Scientist: The target is the HTH arsR-type domain-containing protein from Methanococcoides alaskense.

Target sequence: MSFLRKSGCRHILLQLLNNPGLNNKELSQAVGLSPSTISWNLNKLVEAGIIEREKTGRISKFTINDPSAIAELLICYKESFLDTLVDGFIEMWEFKNPK

Starting binder: SPSKEFYEDFIAKVAEEFFRESVKTGKIFTYADFLRTVKRRLNENGVTDPKAIELTTDSAFLAYTMLRKAHEEEEKKRNQ

Folding the sequences together gives this model.
């Protein structure tokens, strides 16, 4: 939960959910953060067991261990927006089950 | 300040536009692509608050990601 309050971690997770298996350079470009900032956030996410690092030589690629669980957390994470914007997204995506 | 309905419509429009272009061209758009577009369009509507821009971007990119994943699953079923 606390990792989603950190914009760096949240943006990396959003990006990896969309396109898994990115390396540090690709993530830096895709998220718009420096390589050192990306690396610091990636290490935090690996330490928390949220993403997995797969290293081949000098290059590490990152994937989310449980993409469905992270997607559900992001959908339910209401601190990023008022309930109506998050709820509007849920209704648009999972139409038919008002809560 | 813009209304709740403004943000809902804005998010849906941006997500749909990026999704349609992604399907058409095969390009996978990034968070930075969304941030650039959302910031520009919100600024054009008088919204400059960085927090509003960030939260709107997060929501639009998540919506886009979910659309892409649903589309990829439909394509897999058609190709089986």

Colleague: Every structure and binding outcome here is computed, not measured.

Scientist: How do the binder mutations K51L and T65I change binding?

Colleague: They boost predicted binding, making this the current lead. T65 hydrogen-bonded to target N18; I65 gives that up, still rests against L17 and N18, and reaches L14, plausibly suiting those leucines better. Binder F29 gains a backbone hydrogen bond to N18, and binder L55 meets target T84. Neither residue at 51 makes steady contact, though the mutations' effects can't be separated.

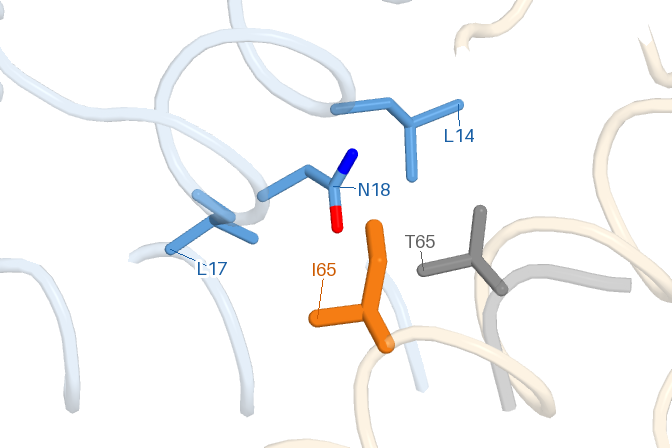
T65I beside target L14, L17 and N18, with the old side chain gray, the new orange and target residues blue. Here and below, any dashes link polar atoms that lie close in one sampled model; only those that persist from model to model count as bonds in the text.

Scientist: Do L55I, T56D and Y64H improve binding, or are they a liability?

Colleague: A large predicted liability, with no reliable binding pose. L55 lay against target F81, T84 and L85, while T56 grazed L85 and Y64 grazed N18. Altered branching or a negative charge might disturb that largely hydrophobic patch.

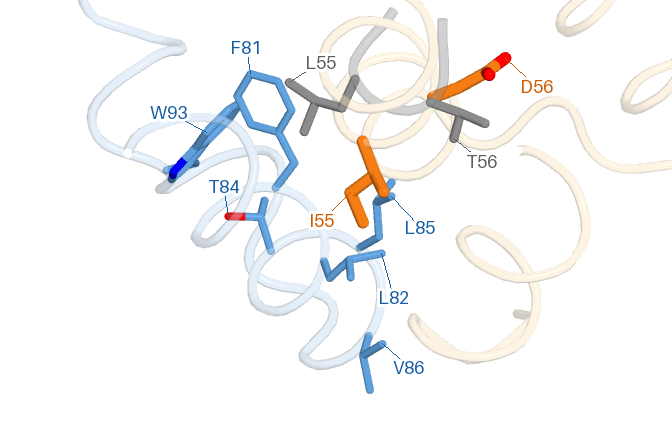
L55I and T56D, overlaid on the lead's pose, near target F81, T84 and L85.

Scientist: Does the D33E, S59Y, R68Y design represent an improvement?

Colleague: No, predicted binding is about the same, so the lead stays. S59 touched target K78; Y59 hydrogen-bonds to the L74 and K78 backbones and reaches F81. Binder K4 gains salt bridges to target E79 and D83. But Y68 loses R68's hydrogen bonds to N18, and binder F29, T30 and Y31 shed contacts, so gains and losses may cancel. Position 33 stays off the interface.

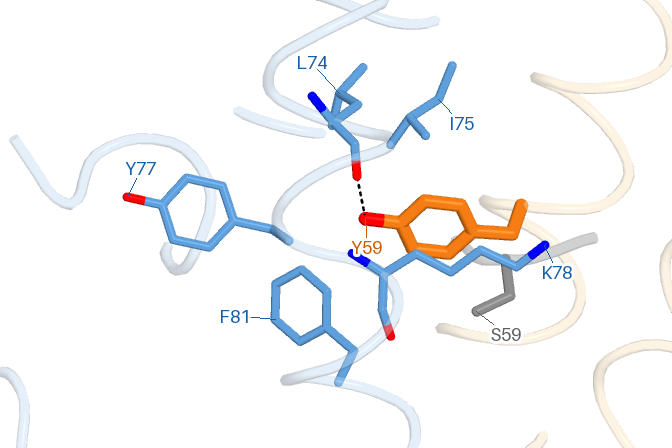
S59Y beside target L74, K78 and F81.

Scientist: What do K4F, Y31L and A32L do to binding?

Colleague: They sharply erode predicted binding, leaving the placement uncertain. K4 touched target L82 and V86, and A32 bonded to A30 through the backbone. Y31 contacted target H11, Q15 and V31. Leucine can't supply its side-chain hydrogen bond to H11, a possible but unproven cause.

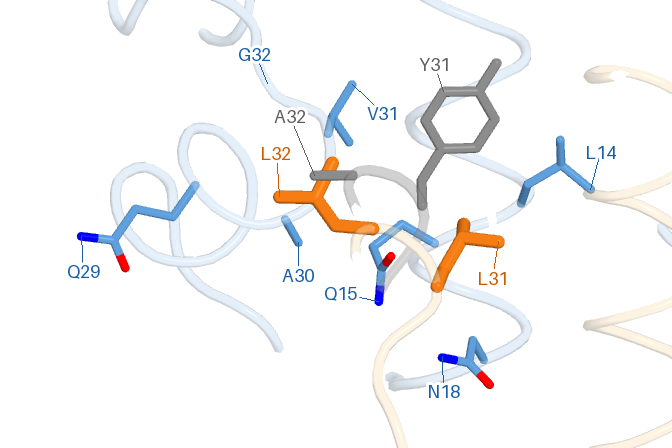
Y31L and A32L, overlaid on the lead's pose, near target Q15, A30 and V31.

Scientist: Are L51E and F61Y a help or a liability?

Colleague: A serious liability in the prediction, which finds no convincing complex. L51 had no steady contact, whereas F61 nestled against target L14, Q15 and N18, making it the likelier suspect.

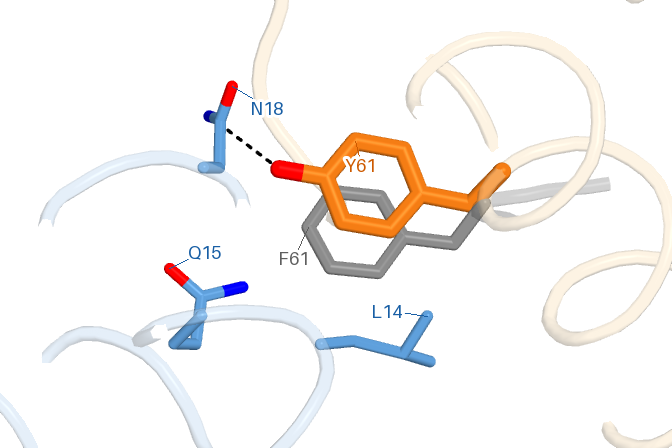
F61Y beside target L14, Q15 and N18.

Scientist: Is the design with A63F, I65T and K69F an improvement?

Colleague: No, a steep predicted regression, without a trustworthy pose. A63 only brushed target K78, I65 covered L14, L17 and N18, and K69 hydrogen-bonded to L17's backbone. The starting design docked with T65, so I suspect the bulky phenylalanines, which also remove K69's hydrogen-bonding group.

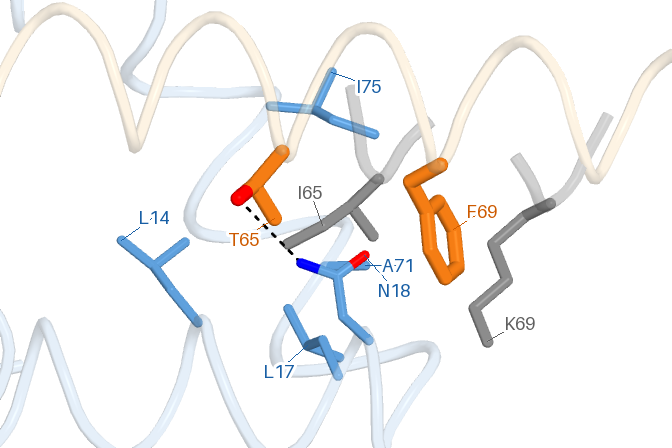
I65T and K69F near target L14, L17 and N18.

Scientist: How does F61Y alone change binding?

Colleague: It greatly erodes predicted binding, and the pose becomes unreliable. Tyrosine adds only a hydroxyl, so the site formed by target L14, Q15 and N18 probably lacks room or a bonding partner for it.

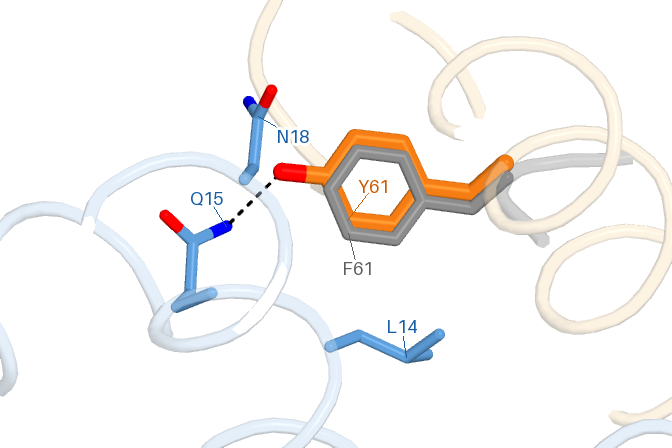
The lone F61Y mutation against target L14, Q15 and N18.

Scientist: Does E54R help or hurt?

Colleague: It's a major predicted liability, with no credible docking. E54 formed a salt bridge with target R10 and leaned on H11. Arginine puts positive charge beside positive charge, likely turning attraction into repulsion.

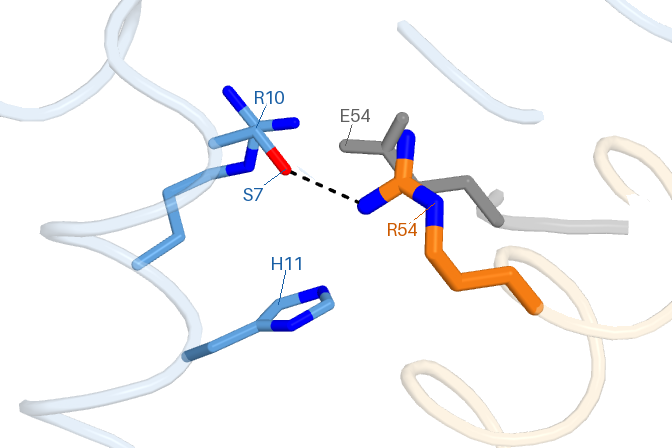
E54R near target S7, R10 and H11.

Scientist: Do L51T, E54R and L62F together represent an improvement?

Colleague: No, a large predicted regression, with no settled pose. L51 was off the interface, and L62 sat among target L14, L74, I75 and K78. Reversing the charge facing R10 was enough by itself, so this says little about the other mutations.

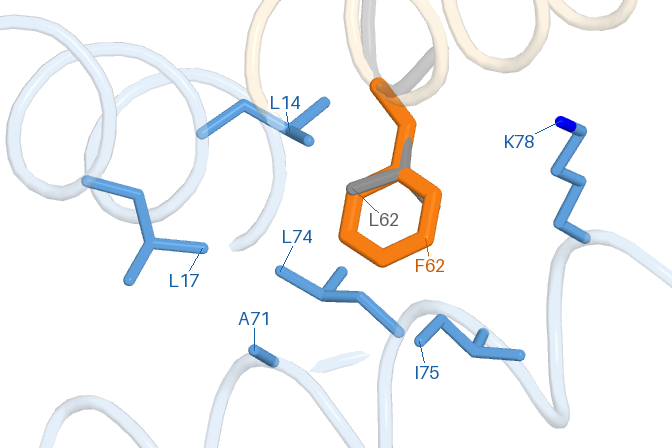
L62F, overlaid on the lead's pose, among target L14, L74, I75 and K78.

Scientist: What happens with E54Q and D58S?

Colleague: Predicted binding erodes badly, and the binder finds no dependable position. Both acids formed salt bridges with target R10, and D58 also hydrogen-bonded to H11 and touched L14 and F81. Neutral polar groups apparently can't replace the pair.

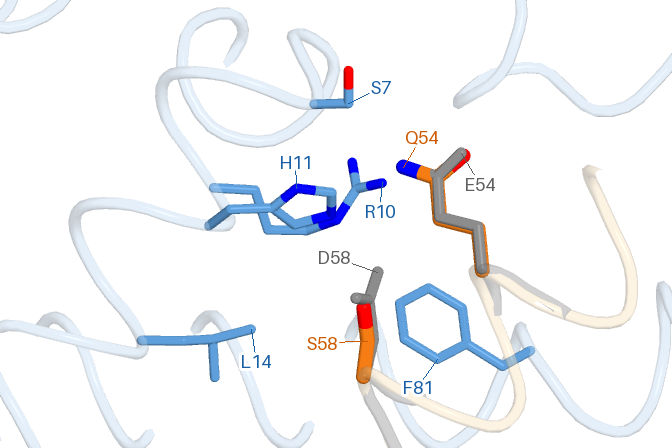
E54Q and D58S, overlaid on the lead's pose, near target R10 and H11.

Scientist: Are F61A and L62Y a gain or a liability?

Colleague: A heavy predicted liability, leaving the complex unresolved. Alanine removes the ring that lay against target L14, Q15 and N18, while tyrosine brings a hydroxyl to L62's greasy site among L14, L74 and I75. Either could be responsible.

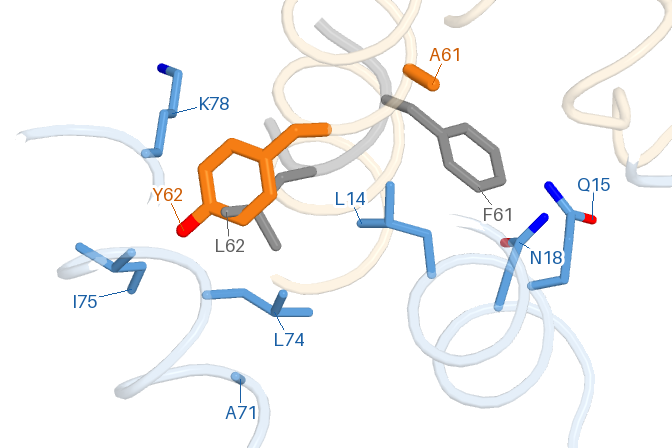
F61A and L62Y near target L14, N18, L74 and I75.

Scientist: Does the L51K, S59A, I65L design improve on the lead?

Colleague: No, it's predicted to regress markedly, with no clear pose. Position 51 regains its starting lysine, S59 had touched target K78, and I65 had met L14, L17 and N18. Leucine's shape might fit less well, but the contacts don't explain so large a drop.

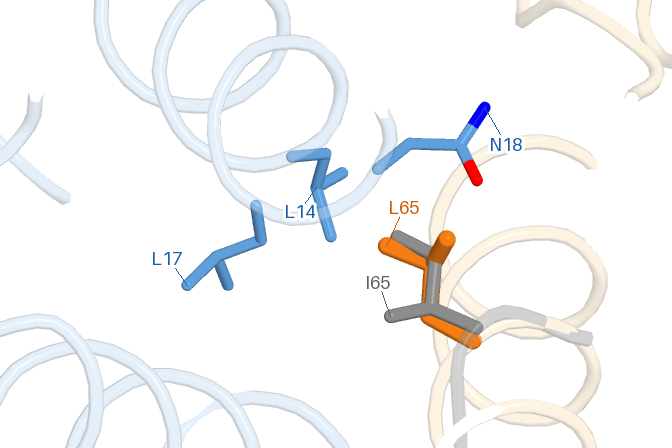
I65L beside target L14, L17 and N18.

Scientist: How does K4R change binding?

Colleague: It boosts predicted binding and becomes the current lead. R4 keeps the lysine's contacts with target L82 and V86 and adds a salt bridge to D83. Its longer reach and broader charged group probably help.

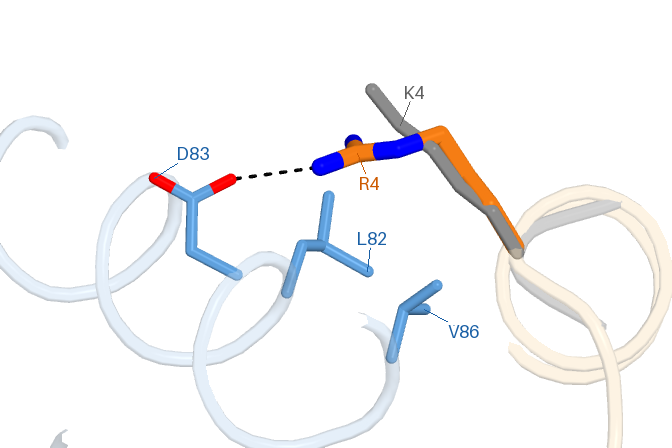
K4R beside target L82, D83 and V86.

Scientist: Do D58I, F61M and I65V improve binding, or are they a liability?

Colleague: A severe predicted liability, with docking left in doubt. Isoleucine can't make D58's bonds to target R10 and H11, methionine lacks F61's flat ring, and valine offers less surface than I65 to L14 and L17. Any could contribute.

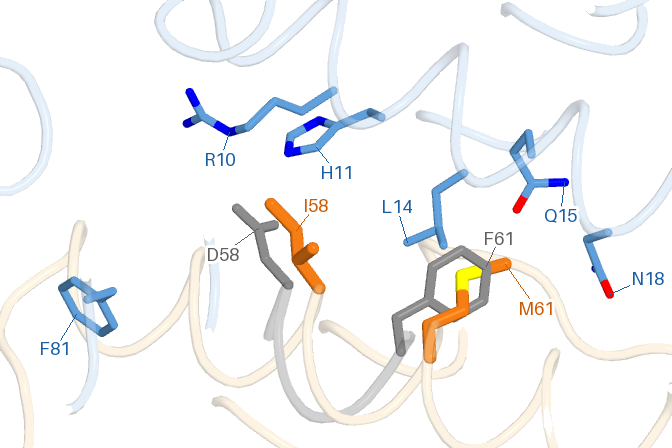
D58I and F61M near target R10, H11, L14 and N18.

Scientist: Is the A32L, L35F, V47I design an improvement?

Colleague: Yes, a predicted improvement, and now the current lead. L32 keeps the backbone hydrogen bond to target A30 and adds contact with G32, while binder E54 gains a hydrogen bond to target H11. Positions 35 and 47 make no steady target contact before or after, but might contribute through the binder's fold.

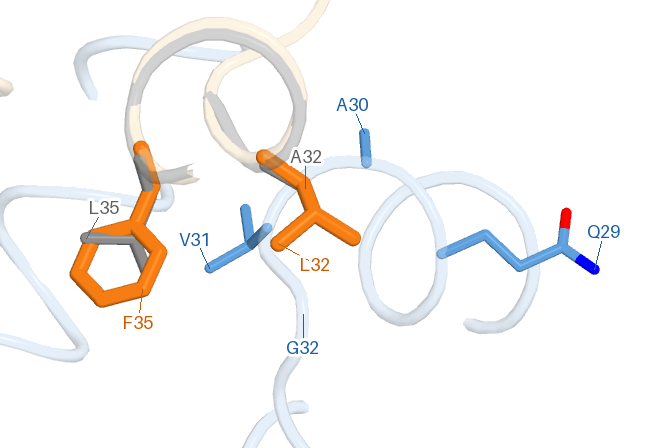
A32L and L35F, with target A30, V31 and G32.

Scientist: And how do S1G, S59L and L62F change binding?

Colleague: They boost predicted binding, so they're carried forward. S59 only skimmed target K78 and F81; L59 settles against both and L82. F62 keeps the contacts with L14, L74 and I75 and reaches A71. G1 loses a faint touch on V86. Fuller hydrophobic packing is the likely reason, though no mutation is isolated.

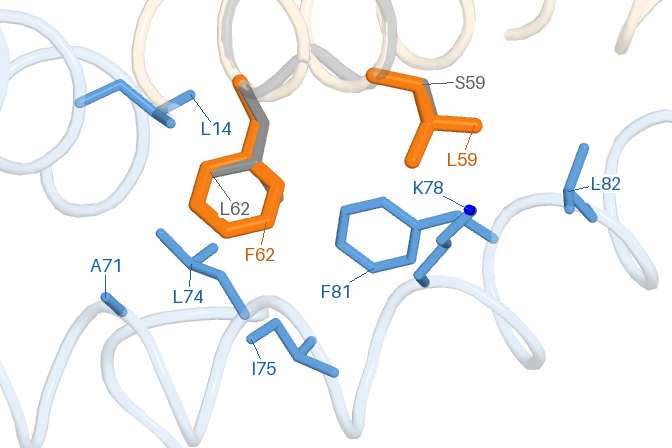
S59L and L62F among target L14, A71, L74, I75, K78, F81 and L82.

Scientist: Which design is best overall?

Colleague: That last one, with a confident modelled interface and far better predicted binding than the start. It carries S1G, K4R, A32L, L35F, V47I, K51L, S59L, L62F and T65I.

Final sequence: GPSREFYEDFIAKVAEEFFRESVKTGKIFTYLDFFRTVKRRLNENGITDPLAIELTTDLAFFAYIMLRKAHEEEEKKRNQ

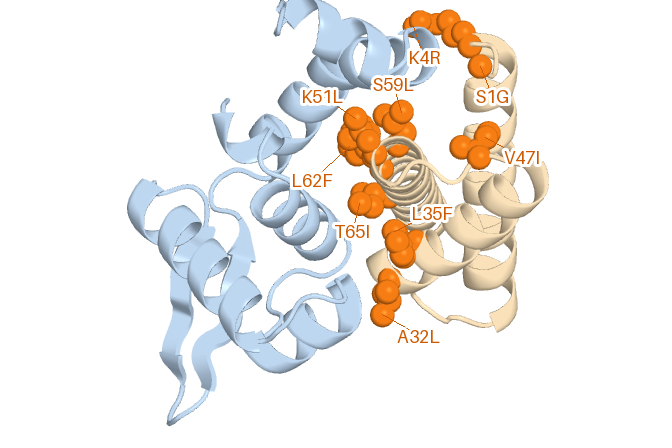
The final complex, with the target pale blue, the binder pale orange and mutated side chains as orange spheres.

Scientist: So what does this target want from a binder?

Colleague: The predictions favor a third helix with acids at 54 and 58 facing target R10 and H11, and hydrophobic side chains alongside: L55 and L59 on target F81, F61 on L14 and Q15, F62 on L74 and I75, and I65 on L17. At the edges, they favor arginine at 4 for target E79 and D83, with binder Y31 bonding to H11, L32 meeting G32, and R68 and K69 bonding to N18 and L17.

The clearest things to avoid are arginine at 54 and tyrosine at 61, each predicted to be very costly alone. Neutralizing both acids also looks harmful. Most other preferences come from combined mutations and are less certain.